# Designing a nanobody against Protein yippee-like

The target is Protein yippee-like from Testudinidae: MVRLSKPKTFQAYLDNCHRRYSCVHCRAHLANHDDLISKSFQGSQGRAYLFNSVVNVGCGPAEERVLLTGLHAVSDIHCESCKTTLGWKYEQAFESSQKYKEGKYIIELSHMIKDNGWD

The starting nanobody, numbered sequentially along its chain: QVQLVESGGGLVQPGGSLRLSCVDSRSLISINIMNWYRQAPGKERELVAALTPDGRTYYADSVKGRFTISRDNAKNTVYLQMRDLKPEDTAVYYCNLQPPWSPRLGPWGQGTQVTVSS

All structures and outcomes here come from computation, not measurement.

## W101Y/S102V

What happens when two neighbors in CDR3 change together? The mutant is favored by the calculation and becomes the template, the design from which the next mutant is made and against which it is judged.

W101 lay against the target's Q42, whereas Y101 rests on its L68 and T69. S102 only brushed the target, but V102 fits against its Q42, G43 and W88. The binder's P100 also gains a backbone-to-backbone hydrogen bond with target L68. Valine's branched, nonpolar side chain plausibly suits the tryptophan ring, though this pair cannot apportion the credit.

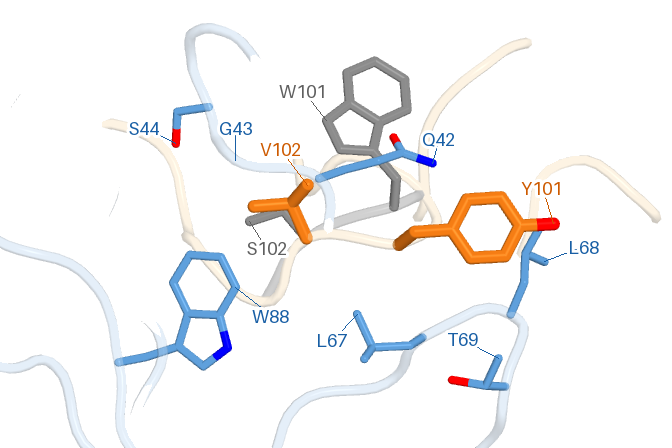
W101Y/S102V near target Q42, L68, T69 and W88, with old side chains gray, new ones orange and target residues blue. These views use one predicted model apiece and draw its polar contacts as dashes; a bond that most other predictions lack is treated as absent in the text.

## T52Y/L105W

How do larger aromatics fare in CDR2 and CDR3? They bring a large predicted loss, and the template stays. T52 sat against target L68, while L105 grazed target E63 and R65. The mutant cannot be placed reliably, so crowding by either ring is only a guess.

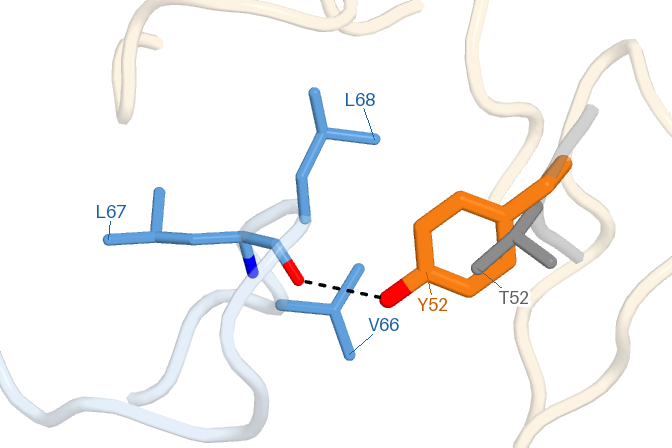
T52Y beside target V66, L67 and L68.

## Q98S

What does shortening this CDR3 side chain do? It is computed to be favorable, and S98 is carried forward. Q98 made a hydrogen bond to the backbone of target V66, which serine scarcely reaches. Meanwhile the binder's R104 comes to rest on target S44. A smaller residue may let the loop settle better, even at the price of a hydrogen bond.

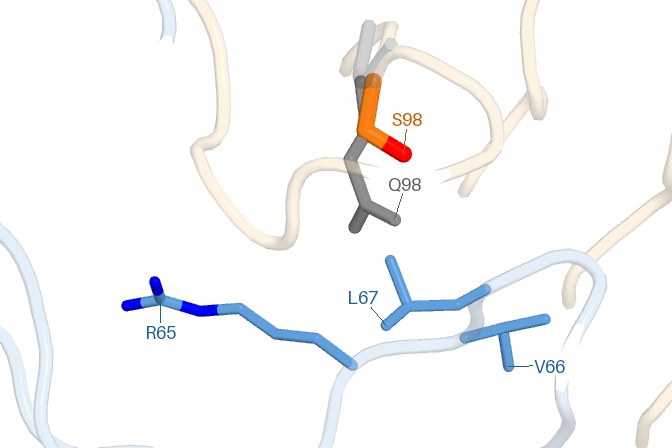
Q98S with target R65, V66 and L67.

## D54N

Does removing a negative charge from CDR2 matter? The calculation is essentially indifferent, so D54 stays. Both residues merely skim target L68. The binder's Y101 gains contact with target Q42, while its R56 loses a hydrogen bond to the target's L68 backbone and its L105 eases off target R65. These shifts may offset one another.

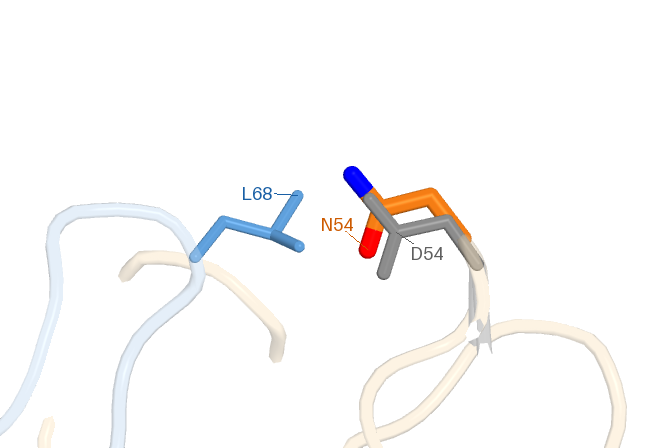
D54N next to target L68.

## P99K

What if a rigid CDR3 proline becomes lysine? The result is a predicted gain, and K99 joins the template. P99 hardly met target L67, whereas lysine donates a hydrogen bond to the backbone of target S44. The binder's R104 gives up its contact with that serine. Either the new bond or a freer backbone could be responsible.

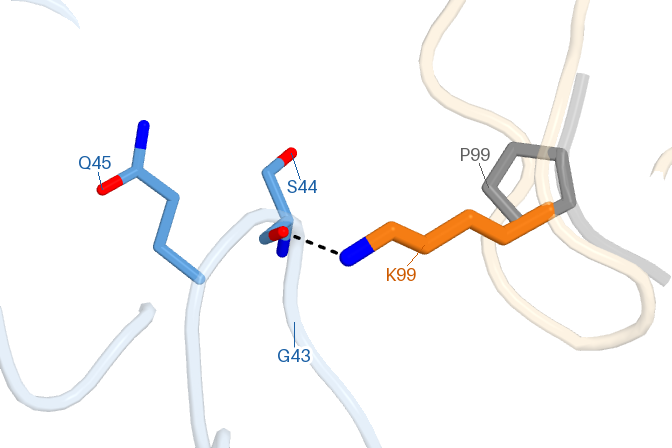
P99K near target G43, S44 and Q45.

## A50T/P103I

How do branched side chains do in CDR2 and CDR3? The pair is strongly disfavored and is dropped. T50 meets target V66 as alanine did. P103 nestled among target R65, L67, V74 and W88, with a backbone hydrogen bond to R65. Isoleucine reaches target H72 and Y90 as well but loses that bond.

Binder I33 gains contact with target L68, yet the binder's K99 and P100 lose their hydrogen bonds and its Y101 leaves target T69. CDR3 seems to be unseated, though either replacement could contribute.

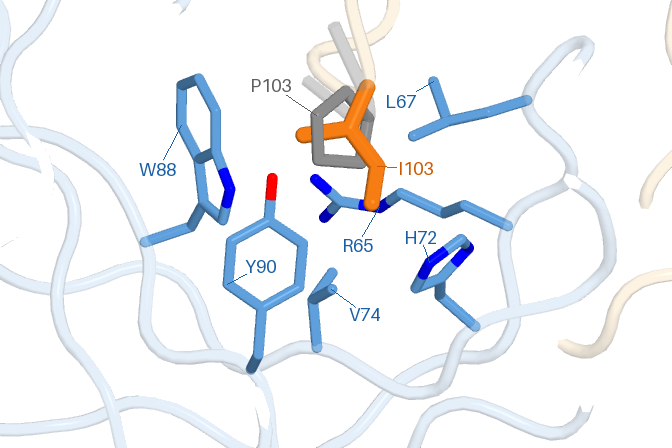
P103I among target R65, L67, H72, V74, W88 and Y90.

## V102S

What happens if CDR3 position 102 returns to serine? This is computed to be unfavorable, so valine remains. Its close fit against target Q42, G43 and W88 dwindles to glancing contact, although binder R104 regains target S44. This mutant isolates valine's contribution and suggests that the spot needs some nonpolar bulk.

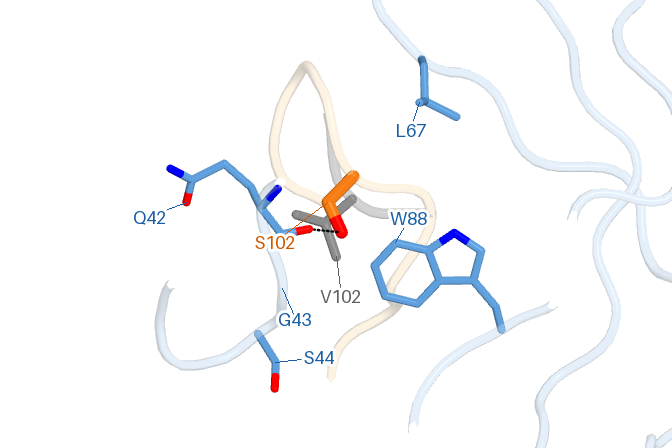
V102S with target Q42, G43, S44, L67 and W88.

## K99Q

Can glutamine stand in for this CDR3 lysine? The prediction is about level, and the template keeps K99. Glutamine loses the hydrogen bond to target S44 and only brushes the area. That bond therefore looks dispensable, and the earlier gain may owe more to removing proline.

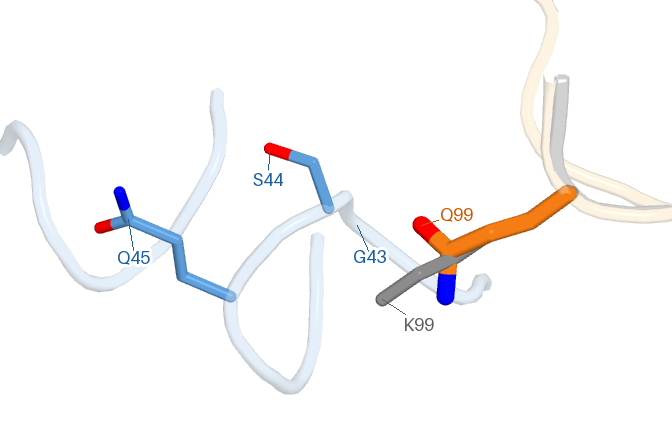
K99Q near target G43, S44 and Q45.

## P100G/L105F

What follows from pairing a glycine and a phenylalanine in CDR3? A large predicted loss follows, and neither is kept. G100 retains the backbone hydrogen bond with target L68 but lacks the ring that leaned on that leucine. F105 lies against target R65, as L105 did.

Binder K99 loses its bond to target S44, while binder I33 and E44 pick up target L68 and P61, respectively. Glycine may loosen the loop, but its effect cannot be separated from phenylalanine's.

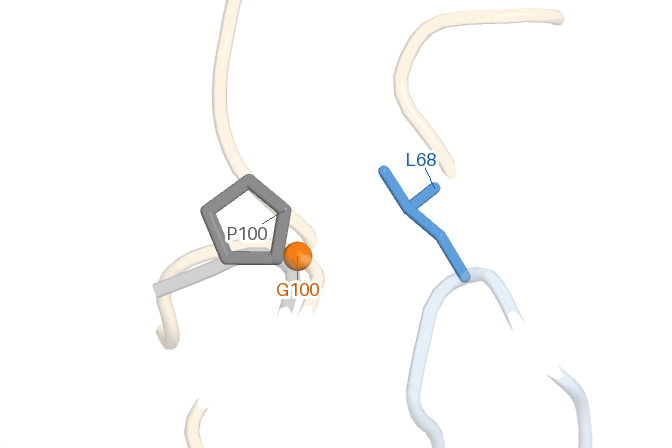
P100G beside target L68.

## R104I

What does trading a CDR3 charge for a nonpolar group do? It is computed to be roughly neutral, and R104 stays. Arginine rested on target T85, and isoleucine rests on target W88 instead. The starting design's salt bridge from R104 to target E108 is already absent in the template, which may explain why the charge matters little.

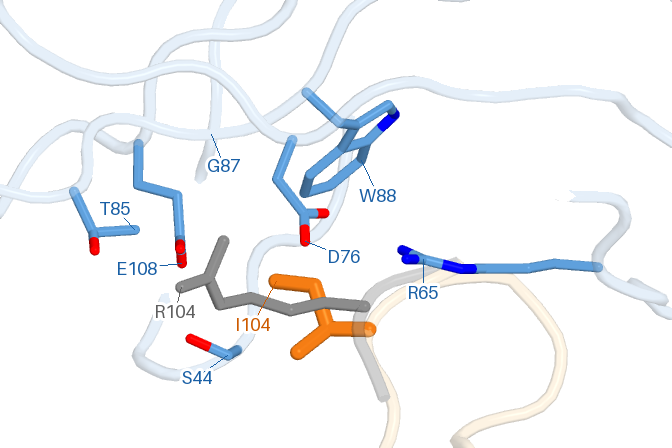
R104I near target T85, W88 and E108.

## P103I/L105F

How do these two CDR3 replacements behave together? The calculation disfavors them heavily, leaving the template unchanged. I103 keeps proline's neighbors and adds target Y90, but loses the backbone hydrogen bond to target R65. F105 still lies along that arginine.

The binder's E44 gains target P61, but its R45 loses a salt bridge with target E63, its K99 loses the bond to target S44, and its V102 leaves target W88. The disturbance appears to spread into the framework.

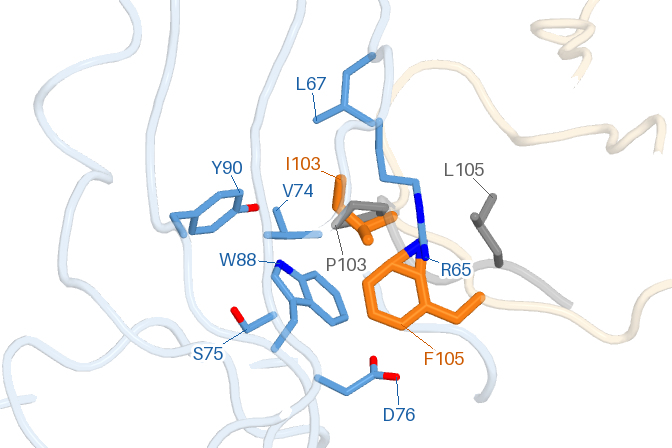
P103I/L105F with target R65, L67, V74, W88 and Y90.

## P103I

And what does the isoleucine do alone? It gives a predicted loss, so proline is retained. I103 adds target H72 but again forfeits the backbone bond to target R65. Binder K99 and V102 let go of target S44 and W88, respectively, while binder E44 and R104 gain contacts.

Proline's ring probably holds the loop in a shape that fits this hydrophobic patch. Both pairs containing P103I fare worse still, suggesting that A50T and L105F each add a cost in that setting.

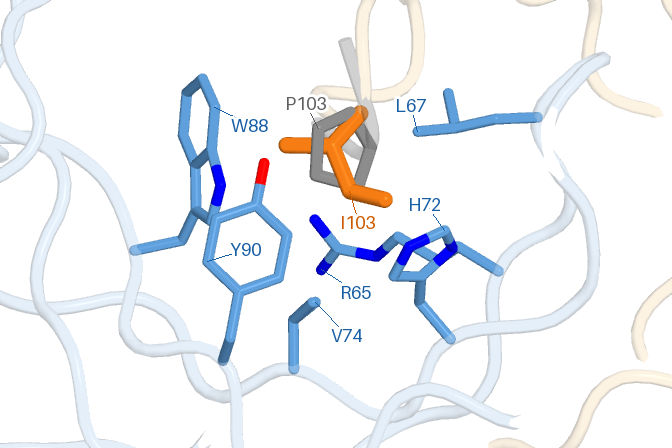
P103I amid target R65, L67, H72, V74, W88 and Y90.

## P53R

What about arginine in place of the CDR2 proline? It is disfavored by the calculation and set aside. Either residue only grazes target L68, so the contacts do not explain the result. Proline may help shape the CDR2 turn.

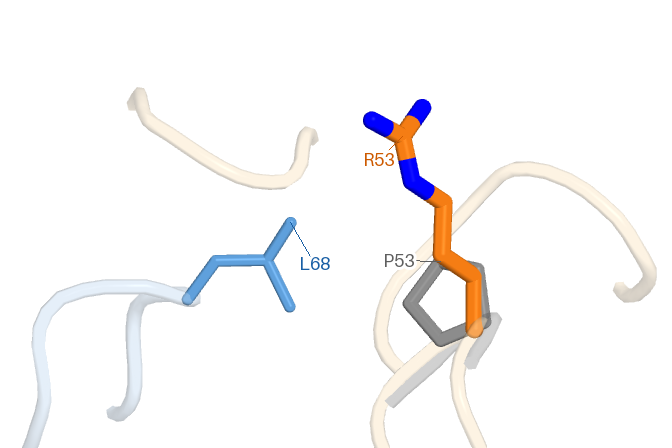
P53R next to target L68.

## A50M/P53V

How does CDR2 respond to two larger hydrophobic residues? The pair is computed to be very unfavorable and is discarded. A50 sat against target V66, and P53 was at the fringe of target L68. No dependable binding arrangement emerges. Methionine may crowd V66, or losing proline may alter the turn.

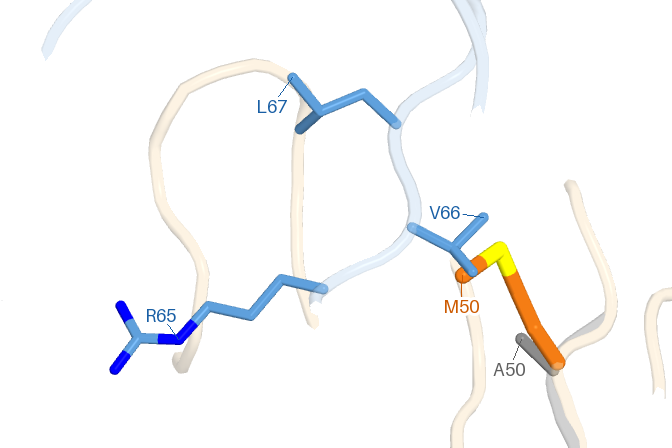
A50M near target R65, V66 and L67, with the mutant laid onto the template's pose.

## P100F/R104K

What comes of placing phenylalanine and lysine in CDR3? The predicted loss is large, and the template stands. The nanobody shifts on the target. F100 abandons proline's contact and backbone bond with target L68 and lies against target Q42, G43 and S44. K104 leaves target T85 and just reaches target D76.

Binder I33, P53 and Y101 find new contacts, but framework Y37 and R45 lose their hold on target E63 and E64. Since position 104 tolerated isoleucine, F100 is the likelier cause, though it is not tested alone.

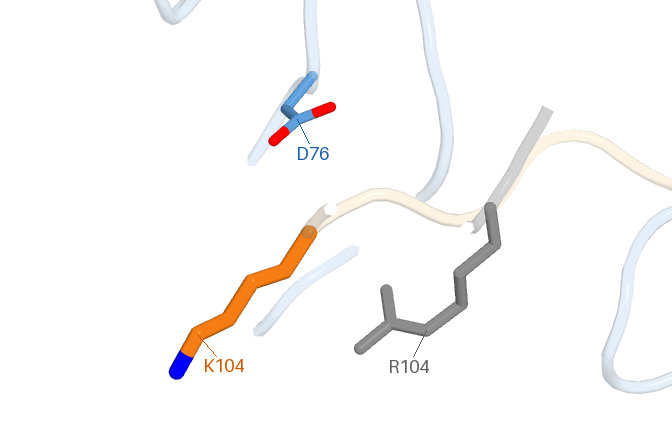
R104K near target D76, with the old binder laid onto the new pose.

## A50F

What does an aromatic ring do at this CDR2 position? It is strongly disfavored, and alanine stays. The close contact between A50 and target V66 gives way to a complex that cannot be modelled with confidence. There is probably little room here, which also fits the results for the pairs containing threonine or methionine.

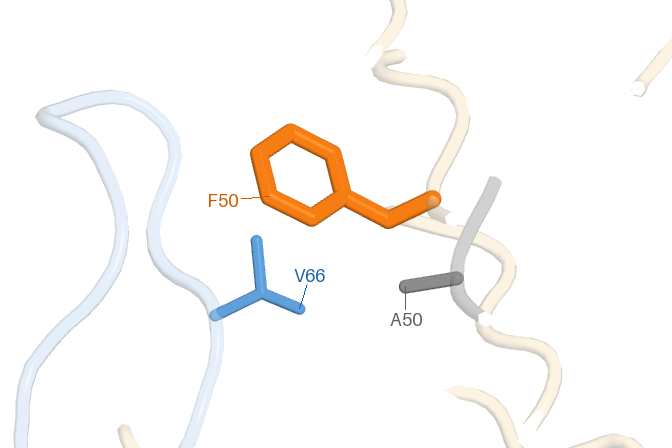
A50F beside target V66.

## V102Y

How does tyrosine compare with valine in CDR3? It is computed to be unfavorable and is not adopted. Y102 keeps target G43 and W88, adds target S44 and forms a hydrogen bond to target E108. However, it gives up target Q42, and binder K99 loses its bond to S44. With serine also disfavored, the site seems to prefer a compact nonpolar residue.

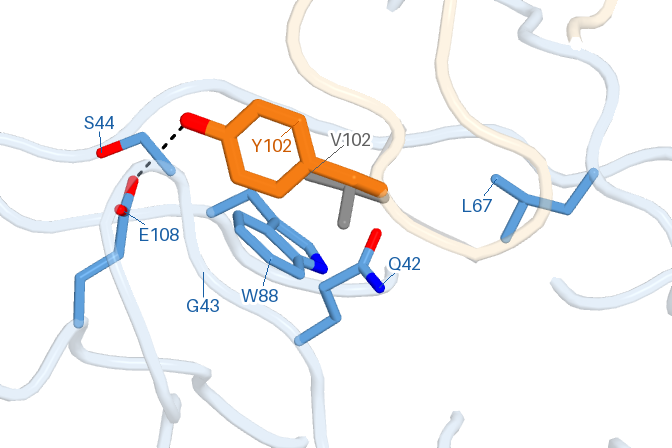
V102Y among target Q42, G43, S44, L67, W88 and E108.

## What this target wants from a binder

The best design carries Q98S/P99K/W101Y/S102V, a large predicted gain over the start, with a confidently modelled interface.

Its sequence is: QVQLVESGGGLVQPGGSLRLSCVDSRSLISINIMNWYRQAPGKERELVAALTPDGRTYYADSVKGRFTISRDNAKNTVYLQMRDLKPEDTAVYYCNLSKPYVPRLGPWGQGTQVTVSS

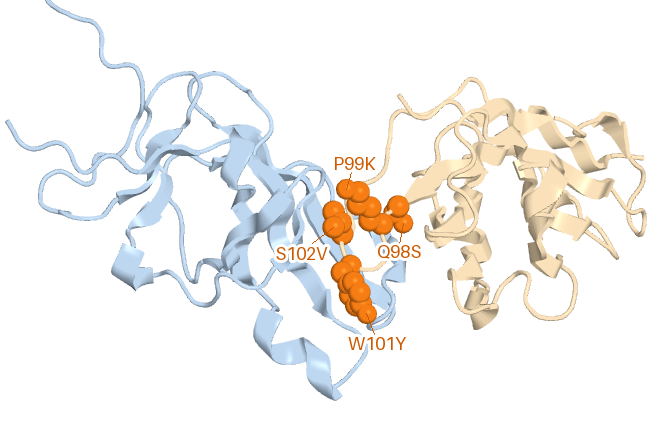
The whole final complex, with the target pale blue, the binder pale orange and side chains that differ from the start as orange spheres.

The predictions favor a binder that follows the target's E63 to L68 stretch and covers the hydrophobic patch of L67, V74 and W88. Framework R45 pairs with target E63, and framework Y37 bonds to the backbone of target E64. Binder I33, A50 and Y58 surround target V66, while binder T52 and R56 meet target L68. Of these, position 50 has the clearest preference, for a small side chain.

In CDR3, the calculations favor a small residue at 98, lysine or glutamine at 99, and compact, nonpolar valine at 102 against target W88. Proline is preferred at 103 and probably at 100, where the loop makes backbone hydrogen bonds with the target. Y101 covers target L68 and T69, though its own contribution is not isolated. Positions 54 and 104 tolerate the single replacements tried.

The predictions argue against bulk at 50, serine or tyrosine at 102, and replacing the prolines at 53 and 103. Aromatics at 52, 100 and 105 are suspect, but appear only in pairs. Throughout, a well-seated loop seems to count for more than an extra contact or hydrogen bond.